The site on this target, an SCP2 domain-containing protein from Actinomycetes, mixes greasy leucine, methionine and isoleucine side chains with serine, glutamine and exposed backbone. The chemical problem is to cover the nonpolar surface without leaving the polar groups beside it short of hydrogen-bond partners.

Target sequence: MAMKFLSDEWCAAAMKAINDNPAVYRGFRDPKTFDHKMYFGLLDKPEVISYFTFEGGKVTEWTEEKIHGDGPFDFGLRATVDAFRQAAEGRVEGGKLLMGGLLKVTDGQISLAIQNAGAFNNFLLSFGQVDTDWDV

Starting binder, a 74-residue minibinder: STPPERAFGALLLEGVEALEAARLADARRIYETYARRMRDHVRENGLDKEDSEMKIDFFKRIFEQIKRKKEAAQ

Predicted starting complex, target first:
């Protein structure tokens, strides 16, 4: 049964998919020191959001719960479901969606994505490994 | 990625880092260099300019966003 995008169930599966994808880890400039508090959420439904933690280039926690309080966040990204789906399905590269304005950095620094473009692109592409219900 | 793609990526990163550090004069200079070199590269190699203009516009939008934040904070 497909998992609702950004739900706790989905986040657990996505975390495994991302951590199991060597292209994500290798795509960091320095994965061993990539330690950050982040979120991904929807632009058109701001209440649909999940929070995650990178430690040493791996996702160690990802959940709907506000595990980082009100921030600060090193990186927060929002987009429509369709934009996330395009990246997940490999139809448009995540970096290209970011440059086109369909993915928006809503907290933190866009340089984090630019500096780590390989990891960013493959992180989003890894969503395609999850049996996702995009009707959220 | 190709050597030109890496060089443009590095210049973009340098410019965005300067913007985030509030070094606006440096960032403007880097943006102008980036845009000029990107357009020269496209012209010199007979490339389609759509992708390069998207990248130049992206850098410009970041510049304008950060500049507005700093003006609002003053």
């Amino acid at each position: 049964m497909a998992m609702k995008f950004l739900s706790d169930e989905w986040c657990a599966a996505a975390m495994k998919a991302i951590n199991d994808n060597p292209a994500v880890y290798r795509g960091f400039r320095d994965p061993k020191t990539f330690d950050h508090k982040m979120y991904f959420g929807l632009l058109d439904k701001p209440e649909v959001i999940s929070y995650f933690t990178f430690e040493g280039g791996k996702v160690t926690e990802w959940t709907e719960e506000k595990i980082h309080g009100d921030g600060p966040f090193d990186f927060g990204l929002r987009a429509t479901v369709d934009a996330f789906r395009q990246a997940a399905e490999g139809r448009v590269e995540g970096g290209k969606l970011l440059m086109g304005g369909l993915l928006k950095v809503t907290d933190g620094q866009i340089s984090l994505a630019i500096q780590n473009a390989g990891a960013f692109n493959n992180f989003l592409l890894s969503f395609g490994q999850v049996d996702t219900d995009w009707d959220v | 990625s190709t050597p030109p793609e890496r060089a443009f990526g590095a210049l973009l990163l340098e410019g965005v880092e300067a913007l985030e550090a509030a070094r606006l004069a440096d960032a403007r200079r880097i943006y102008e260099t980036y845009a000029r070199r990107m357009r020269d590269h496209v012209r010199e190699n007979g490339l389609d300019k759509e992708d390069s203009e998207m990248k130049i516009d992206f850098f410009k939008r970041i510049f304008e966003q950060i500049k507005r934040k700093k003006e609002a904070a003053q």

All structures and binding outcomes here are computed, and none has been checked by experiment.

The starting binder is the current lead. From its helix 1, L12, L13 and V16 lie against the target's I114, while E20 hydrogen-bonds to the target's S111. From its helix 3, M54, K55, F58 and I62 cover the target's K96, L98, M99 and I110 between them, and R61 hydrogen-bonds to the backbone of that M99.

## Mutant 1

With G to Y at position 9, M to L at position 38 and M to R at position 54, predicted binding is weaker than the current lead's. The new tyrosine rests on the target's I114 and hydrogen-bonds to its backbone, but the arginine gives up methionine's contact with the target's K96 and M99. The binder's F58 also leaves the target's I110. Position 38 stays out of the interface.

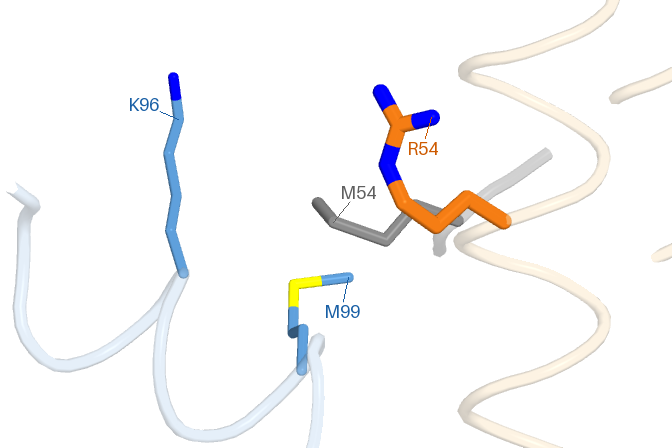
M to R at position 54 beside target K96 and M99, with the old side chain gray, the new one orange and target residues blue. Here and below, any dashes link polar atoms that lie close in one sampled model; the text counts only contacts that most of the models share.

## Mutant 2

F to M at position 8, M to R at position 54 and R to Q at position 61 render the binder far less sticky in the prediction. No reliable complex emerges. The binder's F8 had no steady contact, but M54 and R61 both held the target's M99, so that patch may be weakened twice over.

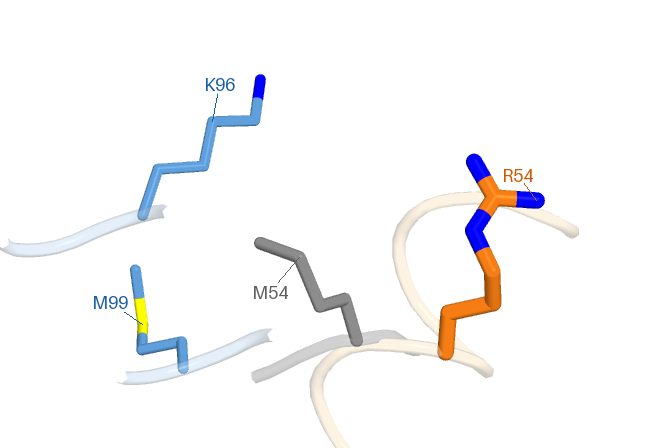
M to R at position 54, overlaid on the earlier pose, with target K96 and M99.

## Mutant 3

E to H at position 20, D to Q at position 51 and F to W at position 58 are expected to make binding far worse. The binder's placement becomes uncertain. Histidine may not reproduce glutamate's hydrogen bonds to the target's S111, and tryptophan may crowd the target's L98, M99 and I110. The aspartate only grazed the target's K96.

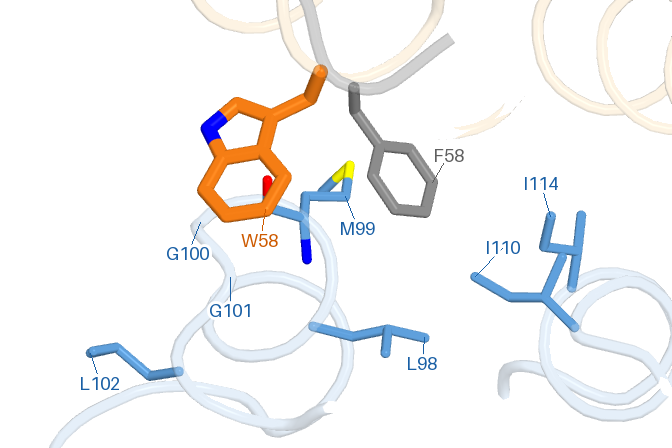
F to W at position 58, overlaid on the earlier pose, among target L98, M99, I110 and neighbours.

## Mutant 4

The mutant with E to D at position 20 and K to L at position 55 has far weaker predicted binding than the current lead. It finds no convincing pose. Aspartate keeps the charge but is one carbon shorter, perhaps too short to reach the target's S111. The lysine that lay against the target's M99 is also gone.

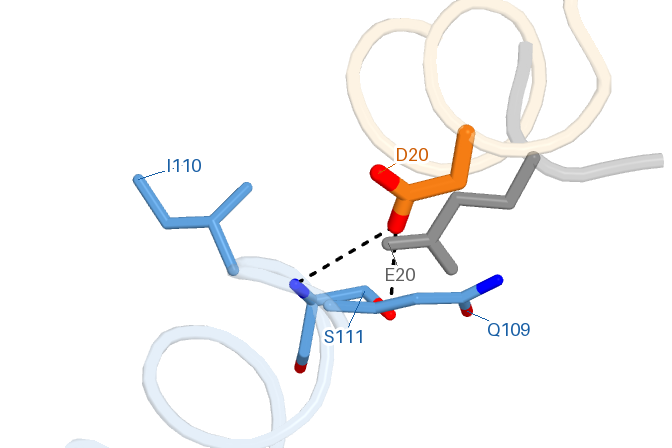
E to D at position 20, with target Q109, I110 and S111.

## Mutant 5

L to N at position 13 and V to Y at position 16 leave the modelled binder much less sticky. Its docking is unresolved. Both original side chains sat on the target's S111 and I114, where asparagine offers less nonpolar surface and tyrosine may be too bulky.

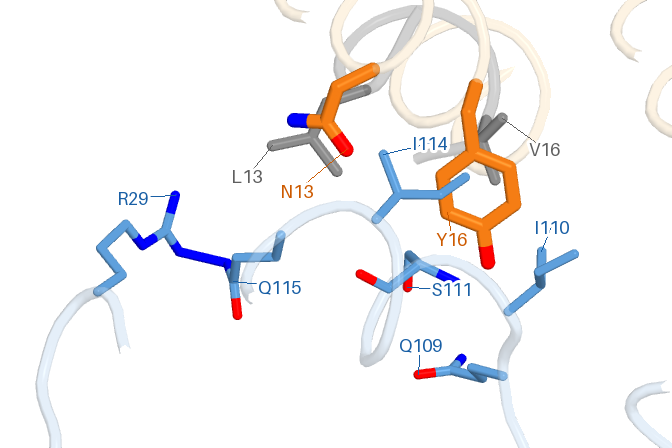
V to Y at position 16 and L to N at position 13, overlaid on the earlier pose, near target S111, I114 and Q115.

## Mutant 6

G to Y at position 9 and M to R at position 54 make the binder bind worse in the model. As in mutant 1, tyrosine engages the target's I114 and arginine lets go of its K96 and M99, so that decline does not require the substitution at position 38. Binder L13 also leaves target S111, and binder K55 leaves target M99.

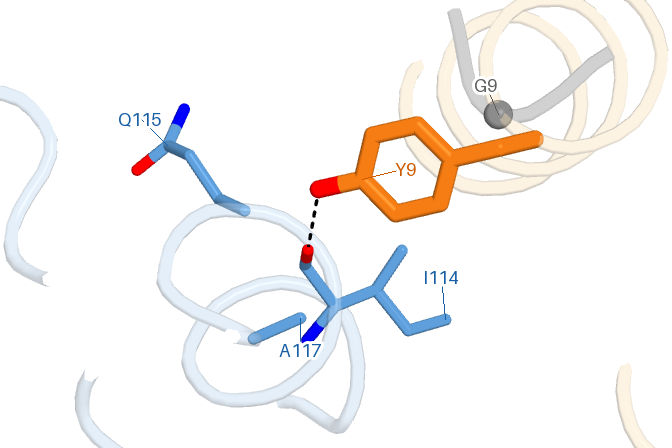
G to Y at position 9, with target I114, Q115 and A117.

## Mutant 7

For L to Q at position 13, E to D at position 20 and D to E at position 51, computed binding falls far below the current lead's. No dependable pose results. A polar amide replaces the leucine on the target's I114 while the acid facing its S111 shortens, and either could loosen helix 1.

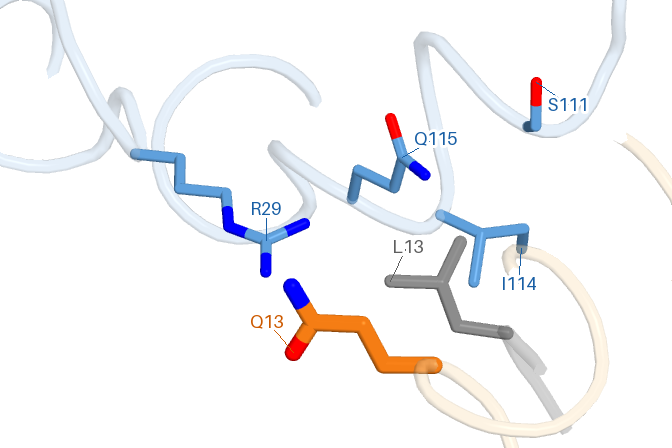
L to Q at position 13, with target R29, S111, I114 and Q115.

## Mutant 8

F to Y at position 58, R to I at position 61 and I to S at position 62 sharply reduce predicted stickiness. The model cannot settle on a complex. New hydroxyls would face the nonpolar surface around the target's I110, and isoleucine's side chain cannot replace arginine's hydrogen bond to the target's M99 backbone.

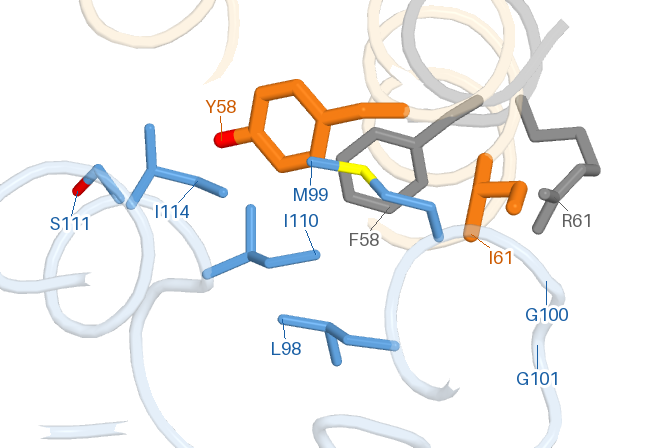
F to Y at position 58 and R to I at position 61, near target L98, M99 and I110.

## Mutant 9

M to L at position 38 and I to A at position 62 make no real difference to predicted binding. Position 38 remains off the interface, and alanine only brushes the target's I110, which isoleucine covered. Binder V16, M54 and F58 pick up target I110, G100 and I114 respectively, possibly compensating, while binder L12 leaves I114. The current lead stays.

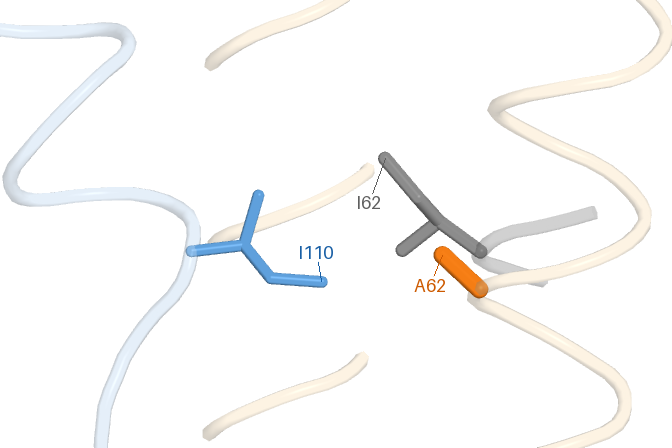
I to A at position 62, with target I110.

## Mutant 10

With E to D at position 20 and F to I at position 58, expected binding is far weaker than the current lead's. No trustworthy pose is found. The shorter acid may again miss the target's S111, and isoleucine lacks the broad ring that spanned the target's L98, M99 and I110.

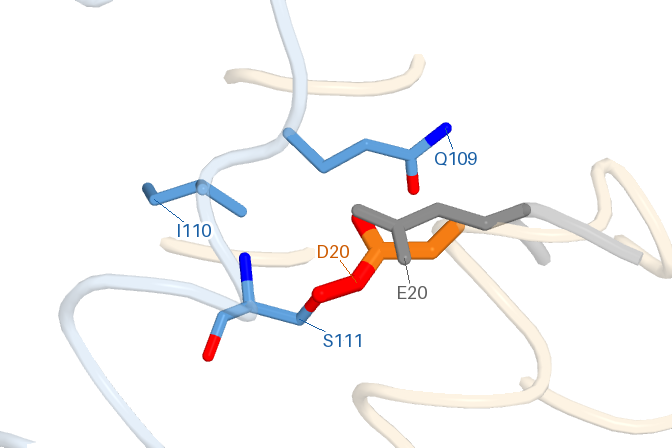
E to D at position 20, facing target Q109, I110 and S111.

## Mutant 11

E to L at position 17, E to Q at position 20 and K to R at position 55 render the binder far less sticky by prediction. The complex is ill-defined. At position 20, glutamine keeps the length but trades an accepting oxygen for a donor group, which may suit the target's S111 poorly. The other substitutions, beside the target's Q115 and M99, could also contribute.

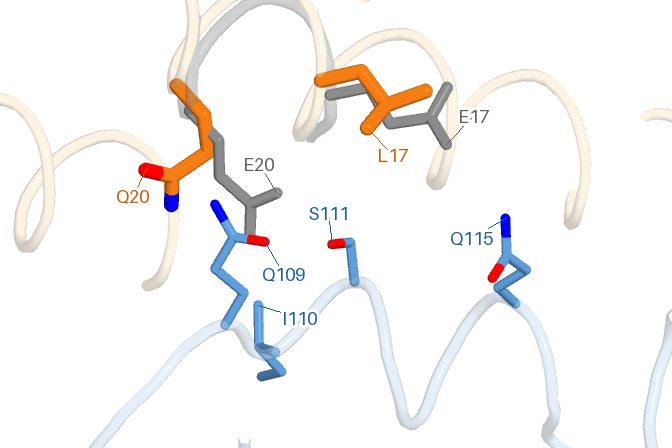
E to Q at position 20 and E to L at position 17, overlaid on the earlier pose, near target S111 and Q115.

## Mutant 12

E to F at position 17, E to M at position 20 and I to Y at position 62 are predicted to make binding much worse. The binder has no clear placement. Nonpolar side chains replace both acids near the target's S111, probably leaving it without a partner, and a larger ring must fit against the target's I110.

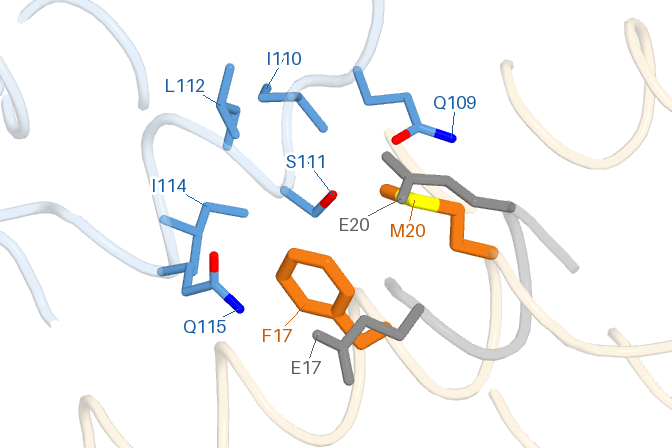
E to M at position 20 and E to F at position 17, overlaid on the earlier pose, near target Q109, S111 and Q115.

## Mutant 13

The mutant with V to I at position 16, E to W at position 17 and F to I at position 58 has far weaker modelled binding than the current lead. Its pose is unreliable even with the binder's E20 intact. Added bulk near the target's S111, or loss of the ring on its L98 and M99, could be responsible.

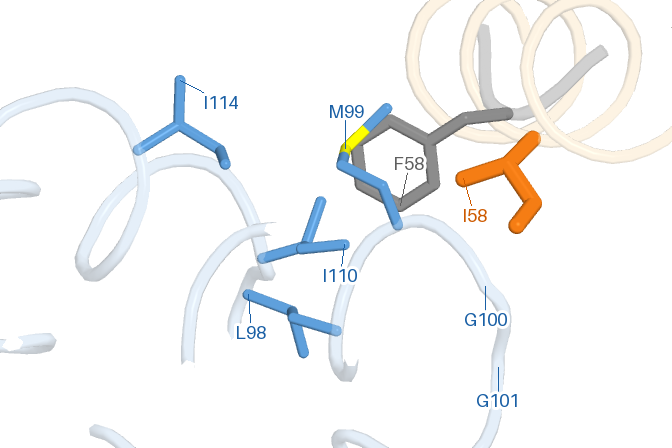
F to I at position 58, among target L98, M99, I110 and I114.

## Mutant 14

R to P at position 23, A to E at position 25 and A to E at position 35 render the binder far stickier in the prediction. None of these positions, in a loop and helix 2, steadily touches the target before or after, so direct contacts do not explain this. Proline may stiffen the loop, and the added negative charge may matter.

Elsewhere, binder E17 now hydrogen-bonds to target Q115, and binder Q65 to the target's V105 backbone. Binder F58 trades target I110 for I114, and binder M54 leaves target K96. This mutant becomes the current lead.

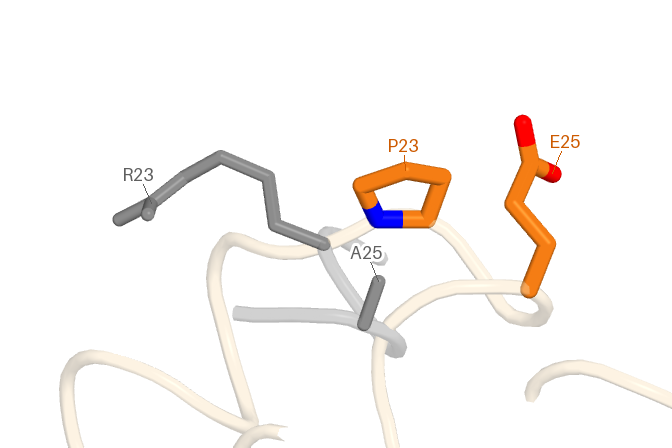
R to P at position 23 and A to E at position 25, with the old binder overlaid on the new pose and no target residue near enough to draw.

## Mutant 15

I to A at position 62 and F to Y at position 63 make the binder bind better in the model. Alanine again just grazes the target's I110, and neither ring at position 63 makes steady contact. As in mutant 9, binder V16 reaches I110, perhaps using the freed space. Binder L12 gains target M99 and binder M54 regains target K96, though binder K69 loses a hydrogen bond to the target's G108 backbone. Neither substitution can be credited alone, and both carry forward into the current lead.

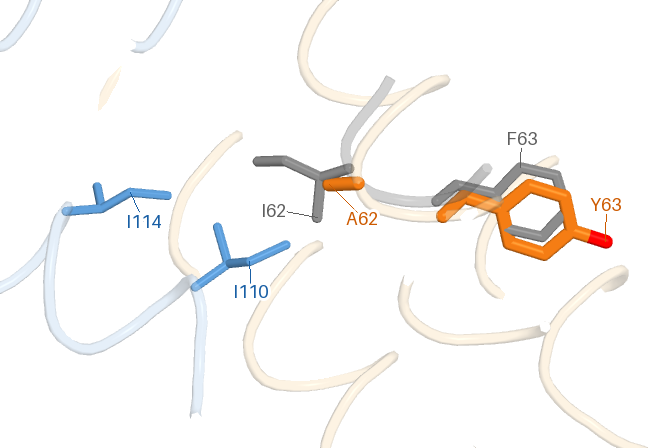
I to A at position 62 and F to Y at position 63, with target I110 and I114.

## Mutant 16

With L to F at position 12, L to V at position 13 and E to L at position 20, predicted binding is far weaker than the current lead's. The binder shifts. The new leucine touches the target's S111 and Q115 but cannot keep glutamate's hydrogen bonds to its I110 and S111. Phenylalanine sits on the target's I114 instead of M99, and valine scarcely reaches I114. Binder Q65 loses its hydrogen bond, and a new salt bridge from binder E17 to target R29 apparently cannot compensate.

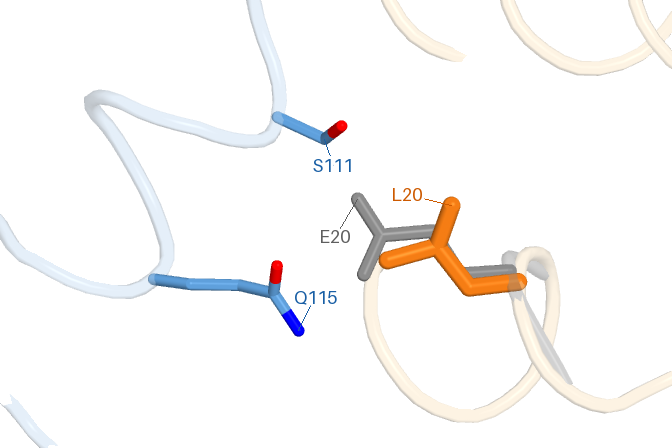
E to L at position 20, with the old binder overlaid on the new pose, beside target S111 and Q115.

## Mutant 17

L to I at position 12, E to M at position 17 and E to P at position 20 greatly lower computed stickiness. No credible pose remains. The acids bonding to the target's Q115, I110 and S111 are gone, proline may distort helix 1, and isoleucine may fit the target's M99 differently.

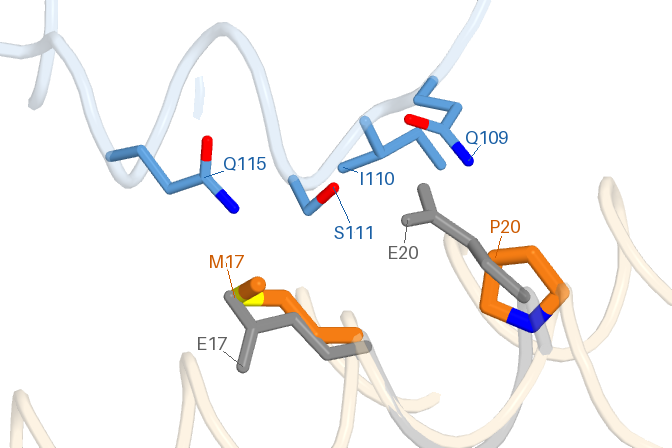
E to P at position 20 and E to M at position 17, overlaid on the earlier pose, near target I110, S111 and Q115.

## Mutant 18

L to M at position 12, R to K at position 61 and A to L at position 62 are expected to make binding far worse. Leucine gains contact with the target's L98 and I110, but the hold on its M99 erodes: the new methionine loses touch, lysine rests there without arginine's backbone hydrogen bond, and binder M54 disengages. Binder F58 also leaves target I110, although binder K69 recovers its bond to target G108.

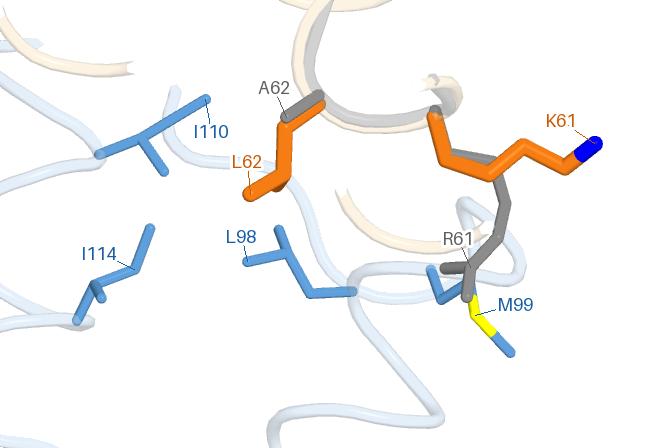
R to K at position 61 and A to L at position 62, with the old binder overlaid on the new pose, near target L98, M99, I110 and I114.

## What this target wants

The best design is mutant 15, which adds P23, E25, E35, A62 and Y63 to the starting binder. Its modelled interface is confident, and its predicted binding is far stronger than the start's.

Final sequence: STPPERAFGALLLEGVEALEAAPLEDARRIYETYERRMRDHVRENGLDKEDSEMKIDFFKRAYEQIKRKKEAAQ

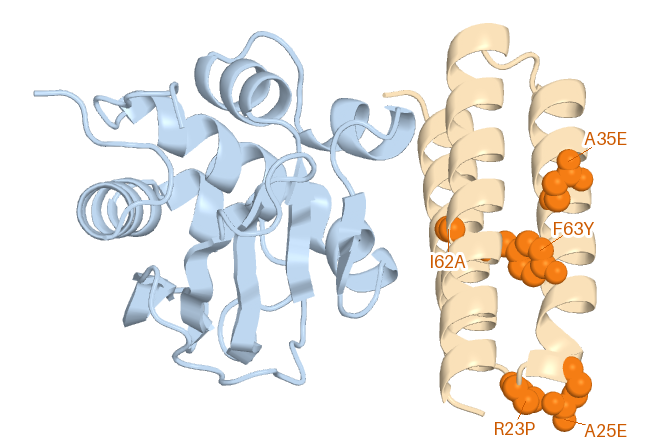
The final complex, with the target pale blue, the binder pale orange and side chains that differ from the start as orange spheres.

The predictions favor a nonpolar core of binder L12, L13, V16, M54, F58 and I66 over the target's L98, M99, I110 and I114, with alanine sufficient at position 62. Around it they favor precise polar partners: binder E20 for target S111 and the I110 backbone, binder E17 for target Q115, and binder R61 and Q65 for the backbone of target M99 and V105. The loop and helix 2 substitutions are favored as a group, despite making no steady contact.

The predictions argue against replacing the binder's E20, F58 or R61, even with close relatives, and against polar residues at position 13 or arginine at position 54. Every mutant with such a substitution fares worse, though each carries other substitutions, so individual blame remains an inference.